A tyrosine on a helix near the end of the target, a DinB superfamily protein from Bacteroidota, is the landmark of this site: both the first and last helices of a 75-residue minibinder lean on it.

Target: MTTEQYASLFKRELSKVIDELNQYQNDSDIWLVRGEIKNSAGHLCQHLVGNLKTFIGRELGGLPYERNRDAEFNERRFERPDLILLLTDTESVVEESLRKLSPAQLAGPYPPVLALAEDQTVDFVLTHLLAHLNYHLGQINYHRRLIN

Starting binder: SFEDELDAAPDDPDELLQLLLGFDFGVGENSPFTPEEVEFLREQLIRMIAAASGDPVPTKETIRALLDSFDNGPF

Co-folded model of the target and the binder:
């Protein structure tokens, strides 16, 4: 896998998250929790921004980022227009961070801040982050269909 | 939901792995990936499933264990 292929896949999925947010009728609807929904689309978007800026931007791209994971799930920090700007910025952060990586770094060890498997490589962690992003995109899509 | 899409998906390992990433691996000259890249992606996903479920075989049940780790993990 090349850094360009990874960046293209992350951008495609993040653009779909943005497209989902734009389909809610009202700005506040992204925050609604009904029935057995555990996390609103707004919270999931805050989580995805924090996750990708941490594990790609900070750890791979050297871009300073102070994460507050609890706030991602427990606070309404950013209204929909600002979330869309943050998701768009996250696309750029991912692209810039991955562009800097050599093939040797992709095949090399991922920093020890994340323990997903033994002997985890950057390639392995990027694949995990893609699957994680796609899963939460599916949750956001379902939240929109239920709320909207 | 993603779980509903998983339940409706064919019980074929490659179809289930493609569902996890949200894209098709493709075939022949229509694939955006080489055969080596497809095999590499398959290997990473199988490792991911094994780490979450204890079983490297991609089934609806082992993939659901991975999805539960996405909901409950510290990342």
């Amino acid at each position: 896998m090349t850094t360009e292929q990874y960046a293209s896949l992350f951008k495609r999925e993040l653009s779909k998250v943005i497209d989902e947010l734009n389909q809610y009728q009202n700005d506040s609807d992204i925050w609604l929790v009904r029935g057995e929904i555990k996390n609103s689309a707004g919270h999931l978007c805050q989580h995805l921004v924090g996750n990708l800026k941490t594990f790609i931007g900070r750890e791979l791209g050297g871009l300073p980022y102070e994460r507050n994971r609890d706030a991602e799930f427990n606070e309404r920090r950013f209204e929909r227009p600002d979330l869309i700007l943050l998701l768009t910025d996250t696309e750029s952060v991912v692209e810039e961070s991955l562009r800097k990586l050599s093939p040797a770094q992709l095949a090399g060890p991922y920093p020890p801040v994340l323990a997903l498997a033994e002997d985890q490589t950057v390639d392995f962690v990027l694949t995990h982050l893609l699957a994680h992003l796609n899963y939460h995109l599916g949750q956001i899509n379902y939240h929109r269909r239920l709320i909207n | 939901s993603f779980e509903d899409e998983l339940d409706a998906a064919p019980d074929d390992p490659d179809e289930l792995l493609q569902l996890l990433l949200g894209f098709d691996f493709g075939v022949g000259e229509n694939s955006p990936f080489t055969p080596e890249e497809v095999e590499f992606l398959r290997e990473q996903l199988i490792r991911m499933i094994a780490a979450a479920s204890g079983d490297p075989v991609p089934t609806k049940e082992t993939i659901r264990a991975l999805l539960d780790s996405f909901d409950n993990g510290p990342f």

That tyrosine is target Y135. Target residues are always identified as such, and all others belong to the binder. Every structure and outcome here comes from computation, not from an assay. Each design is compared with the template, the best binder so far.

## Design 1

In helix 2, L21 rests against target L130 and A131, while the terminal F75 sits among target F55, L114, L116, H128 and H132. What does L21T/F75Y do?

Prediction: The calculation disfavors it. Y75 keeps the same neighbors, but T21 only grazes the target, so lost hydrophobic packing at 21 is the likelier cause.

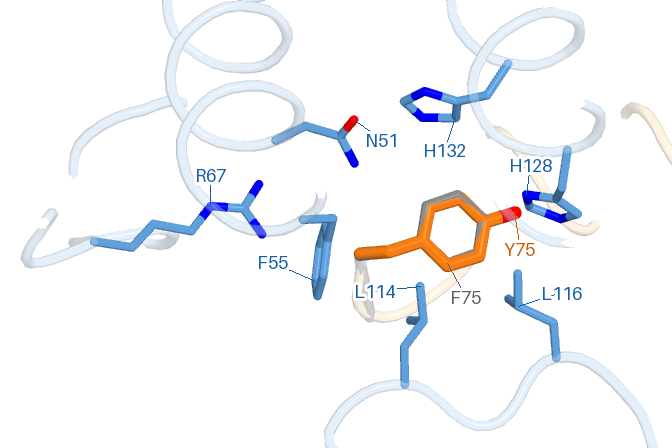
F75Y near target F55, L114 and H132, with the old side chain gray, the new one orange and target residues blue. Dashes in these pictures mark polar contacts in a single prediction; the discussion ignores those that don't recur across predictions.

## Design 2

L45 in helix 3 touches target T127, and P74 in the tail brushes target R67 and R69. How does L45E/P74V fare?

Prediction: It is predicted to be tolerated, and the template stays. E45 has no stable partner and V74 skims target R69, suggesting that neither original side chain contributes much.

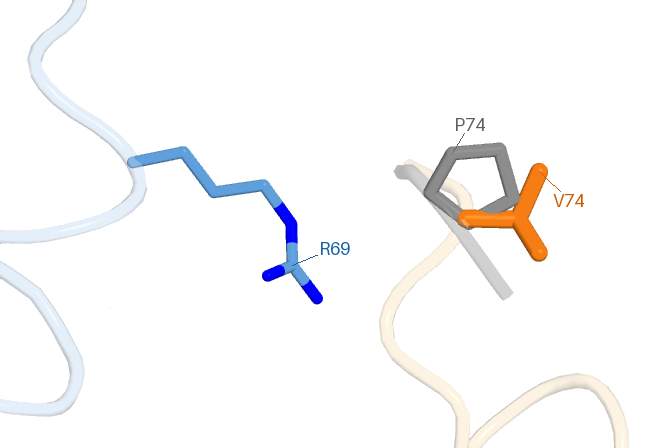
P74V beside target R69.

## Design 3

On helix 3, L41 meets target M1, while R47 lies against target F124 and hydrogen-bonds to the backbone of target E118. What follows from L41F/R47Q?

Prediction: Little changes, and neither substitution is kept. F41 additionally reaches target T127. Q47 retains the packing without the hydrogen bond, which may be dispensable.

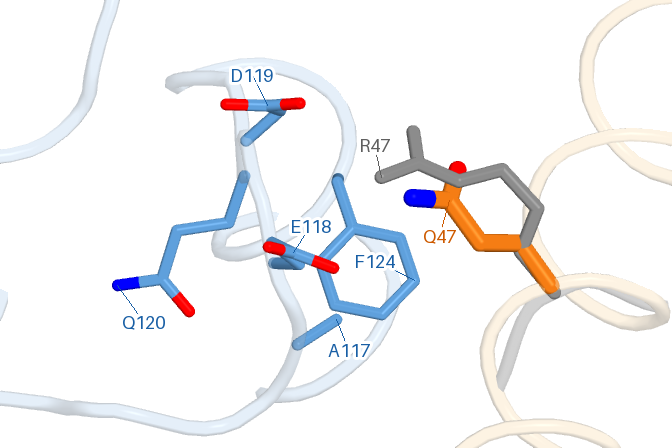
R47Q near target E118 and F124.

## Design 4

M48 in helix 3 contacts target F124, T127 and H128, and F70 in helix 4 covers target H128, A131, H132 and Y135. What happens with M48E/F70H?

Prediction: The pair is predicted to be damaging. E48 hydrogen-bonds to target H128 but leaves target T127, and H70 retains only target H132 and Y135. This patch probably prefers nonpolar partners, though either substitution could be responsible.

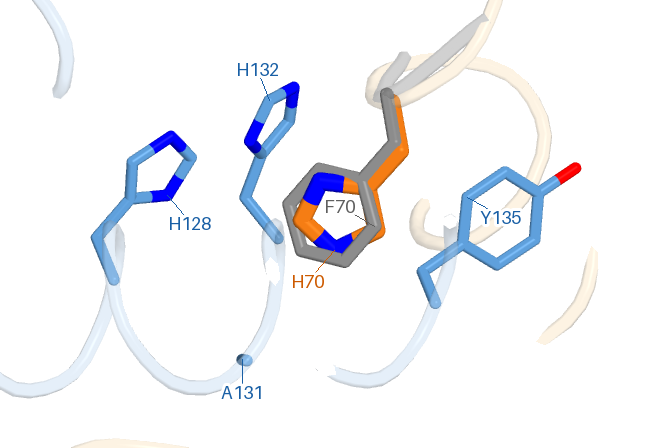
F70H with target H128, A131, H132 and Y135.

## Design 5

Next to F70 and its patch, D71 hydrogen-bonds to target Y135 and Q139. What is the effect of F70W/D71V?

Prediction: This design is disfavored. W70 keeps the patch and adds a hydrogen bond to target H128, but V71 cannot make the aspartate's bonds, and the tail's contacts rearrange. The lost bonds or the bulkier ring may explain the cost.

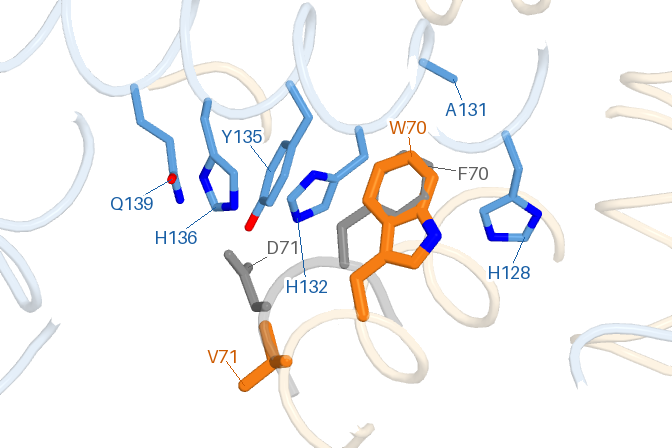
F70W/D71V near target H128, Y135 and Q139.

## Design 6

F23 in helix 2 leans on target L9 and R12, while F70 faces the patch around target A131. How does F23L/F70S compare?

Prediction: It is predicted to be severely damaging. The binder cannot be placed reliably, so no new contacts can be read. Removing both rings plausibly takes away too much packing.

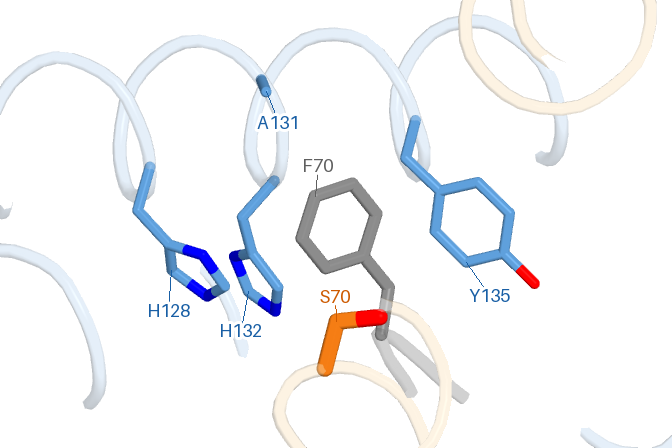
F70S with target H128, A131, H132 and Y135.

## Design 7

L21 contacts target L130 and A131, and R47 contacts target E118 and F124. What comes of L21Q/R47Y?

Prediction: The calculation strongly disfavors it. The binder shifts, with Y47 against target F124 and T127 and Q21 lacking any lasting contact. As in design 1, a polar residue at 21 is suspect, although Y47 may contribute.

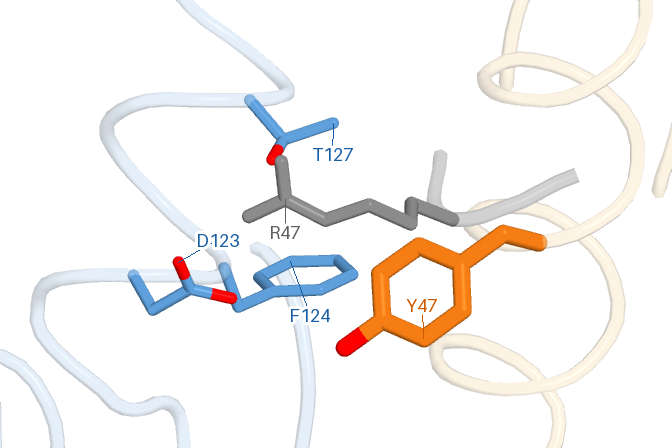
R47Y near target D123, F124 and T127, with the old binder overlaid on the new pose.

## Design 8

The backbone of L19 in helix 2 hydrogen-bonds to target N134, and R47 reaches target E118 and F124. What does L19A/R47A do?

Prediction: Both substitutions are tolerated in the calculation, leaving the template unchanged. A19 keeps the backbone bond, which needs no particular side chain, and A47 still touches target F124. Neither long side chain seems essential.

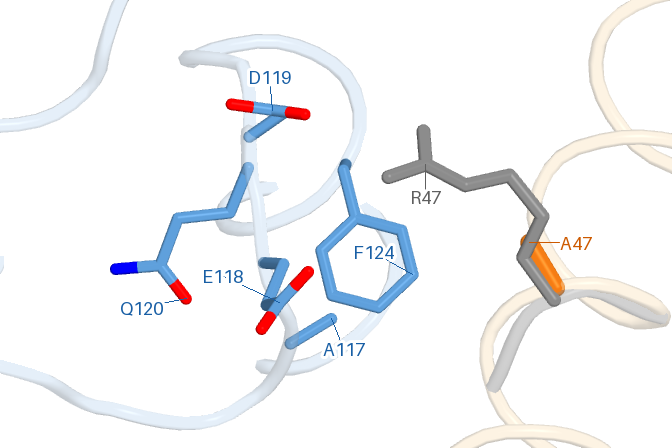
R47A near target E118 and F124.

## Design 9

Q44 in helix 3 lies against target F124 and T127, and F75 occupies the pocket by target F55. How does Q44N/F75Y fare?

Prediction: It is predicted to be advantageous and becomes the template. N44 adds hydrogen bonds to target D123 and T127, Y75 keeps the pocket contacts, and the binder shifts. The shorter amide may suit these polar neighbors, though this design does not isolate it.

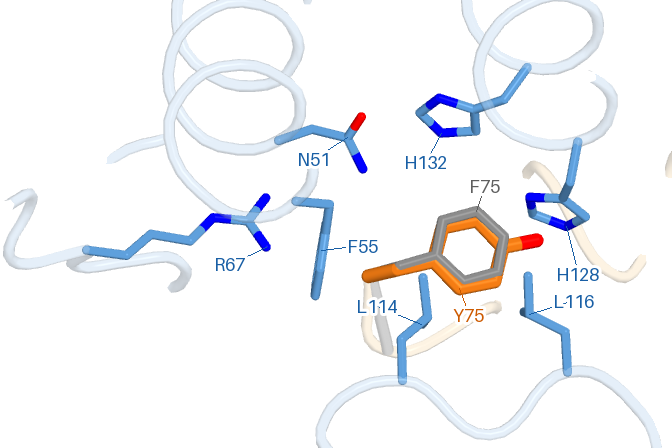
F75Y among target F55, L114, L116, H128 and H132.

## Design 10

F2 in helix 1 now touches target Y135, G138 and Q139, while F40 in helix 3 touches target M1. What happens with F2Y/F40Y?

Prediction: The calculation disfavors the pair. Y2 retains only target Y135, and Y40 makes no consistent contact. The added hydroxyls may be awkward to accommodate where the plain rings fit.

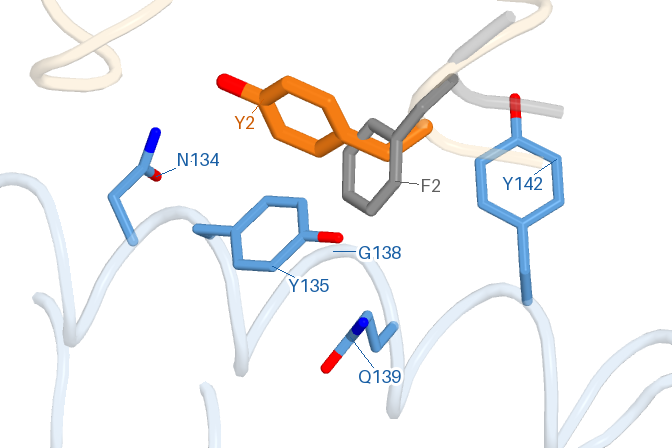
F2Y near target Y135, G138 and Q139.

## Design 11

E5 in helix 1 grazes target Y142, and the loop residue F33 contacts target L9, E13, L130 and N134. What follows from E5R/F33L?

Prediction: The change is predicted to be damaging. The binder moves, R5 finds no steady partner, and L33 meets only target M1. Leucine may be too small to replace the ring, but the charge reversal could also matter.

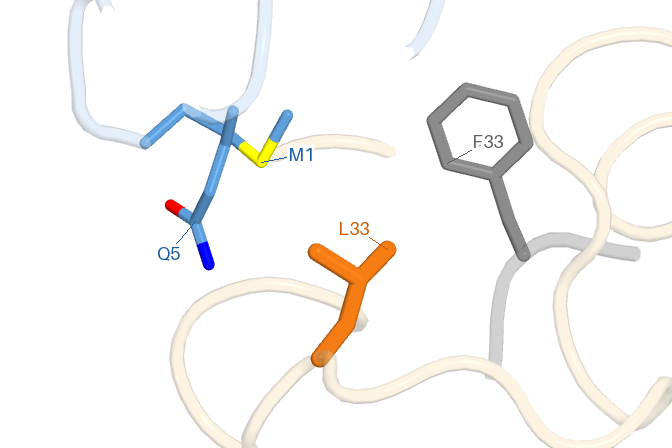
F33L near target M1 and Q5, with the old binder overlaid on the new pose.

## Design 12

In helix 3, E37 forms a salt bridge with target R12, and N44 hydrogen-bonds to target D123 and T127. How does E37Q/N44Y compare?

Prediction: It is predicted to be tolerated but is not carried forward. In a shifted pose, Q37 hydrogen-bonds to target Q5, while Y44 spreads over target F124, T127, H128 and A131 and bonds to that histidine. The new contacts seem to offset those lost.

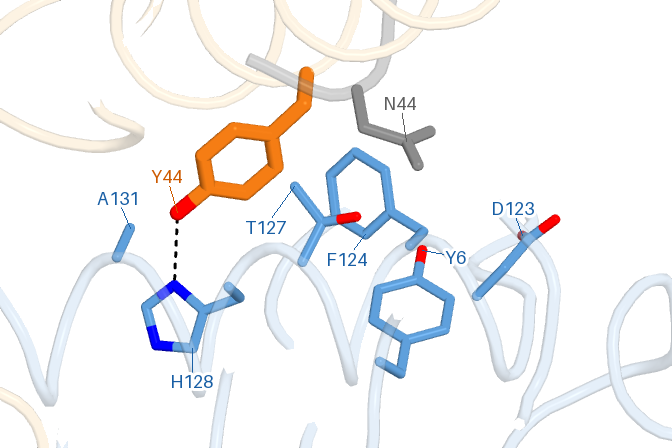
N44Y with target F124, T127, H128 and A131.

## Design 13

E37 pairs with target R12, and the backbone of G73 in the tail hydrogen-bonds to target R69. What is the effect of E37G/G73D?

Prediction: This design is disfavored. D73 keeps the backbone bond, but G37 loses touch with the target and the binder shifts. Glycine may loosen helix 3 while offering no replacement contact, or the tail may need its flexibility at 73.

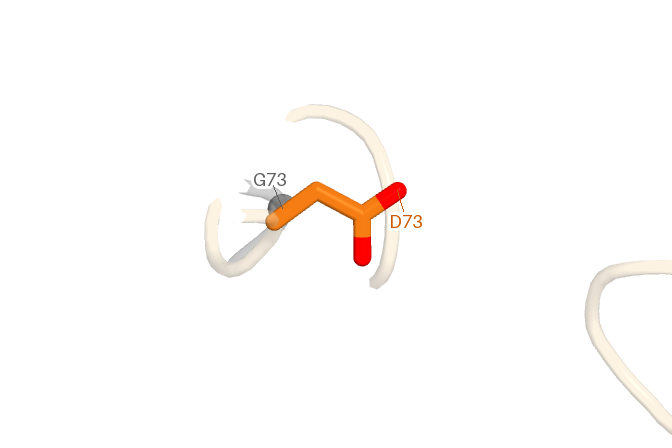
G73D, with no target residue close enough to be drawn.

## Design 14

R47 contacts target E118 and F124, and Y75 sits in the pocket by target F55. What comes of R47Q/Y75F?

Prediction: The result is about neutral, so the template stands. Q47 again loses the bond to target E118, and F75 keeps the pocket contacts. The hydroxyl at 75 appears unimportant, pointing to Q44N as the source of the gain in design 9.

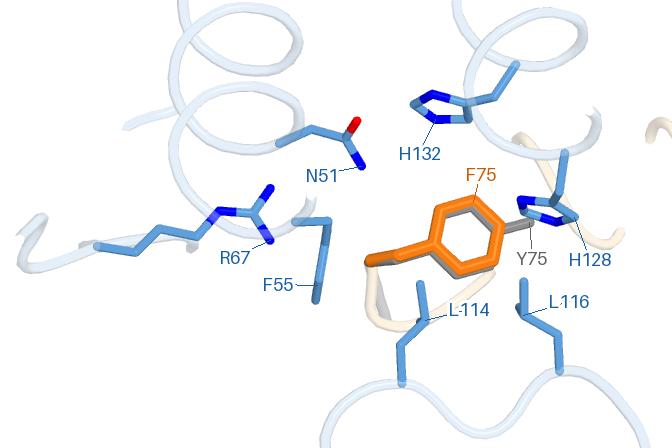
Y75F among target F55, L114, L116, H128 and H132.

## Design 15

N44 hydrogen-bonds to target D123 and T127, and D71 to target Y135 and Q139. What does N44K/D71F do?

Prediction: It is predicted to be highly damaging. No trustworthy pose emerges, so contacts cannot explain the result. Design 5 also replaces D71 with a nonpolar residue, hinting that its hydrogen bonds matter, though K44 may share the blame.

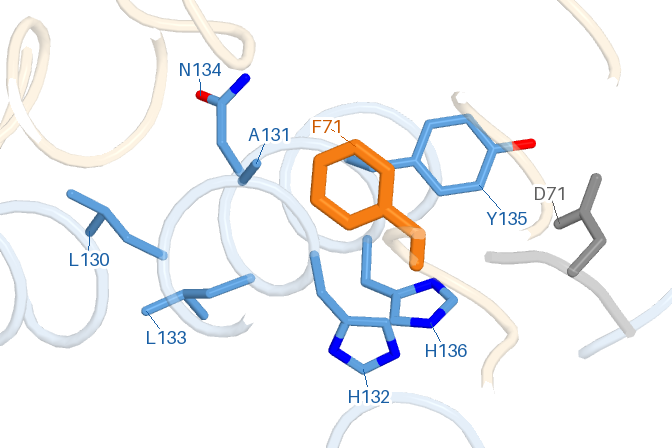
D71F near target H132, Y135 and H136, with the variant overlaid on the earlier design's pose.

## Design 16

D24 in helix 2 has no stable target contact, while Y75 touches target F55, L114, L116, H128 and H132. How does D24L/Y75I fare?

Prediction: The calculation favors it, and it becomes the template. L24 settles against target A131 and Y135, its backbone bonding to target N134. I75 keeps target F55, L114 and H132 and makes backbone hydrogen bonds with target N51 and R67. The binder shifts, bringing F25 onto target T127 and L130. Broader hydrophobic coverage probably helps, but neither substitution is tested alone.

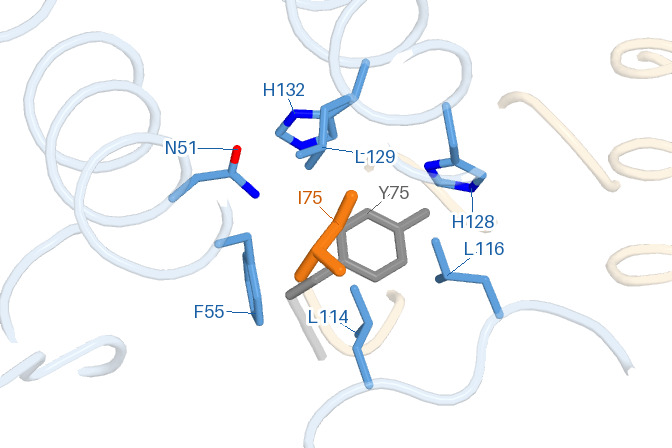
Y75I near target N51, F55, L114 and H132.

## What the predictions favor

Design 16 is the best overall. It carries D24L/Q44N/F75I, has a confidently modelled interface, and is strongly favored over the start.

Final binder: SFEDELDAAPDDPDELLQLLLGFLFGVGENSPFTPEEVEFLRENLIRMIAAASGDPVPTKETIRALLDSFDNGPI

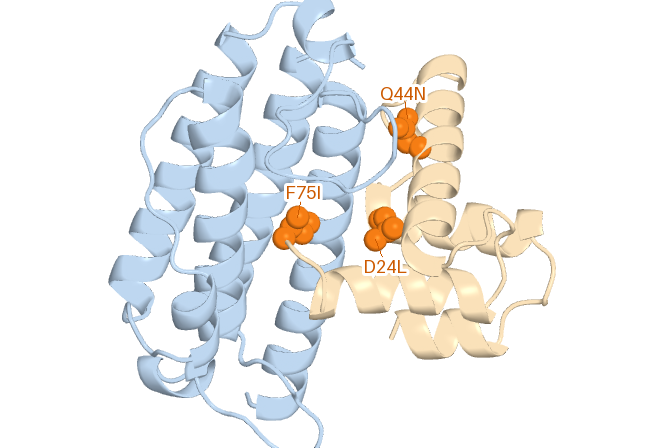
The final complex, with the target pale blue, the binder pale orange and side chains that differ from the start as orange spheres.

The predictions favor nonpolar cover along the target helix from F124 to Y135, supplied by L24, F25, M48 and F70, with D71 hydrogen-bonding to target Y135 and Q139. The pocket by target F55 accepts an aromatic ring or isoleucine at 75. Asparagine appears preferable to glutamine at 44, although its hydrogen bonds do not persist in the final pose. F33, E37 and F40 hold the start of the target chain, while positions 19, 45 and 74 accept the substitutions tried and 47 accepts glutamine or alanine.

Because the substitutions come in pairs, the cautions are inferences. The calculation argues against polar replacements at 21, 48 and 70, nonpolar ones at 71, and glycine at 37. It also discourages shrinking F23 or F33 and adding hydroxyls to F2 and F40 together.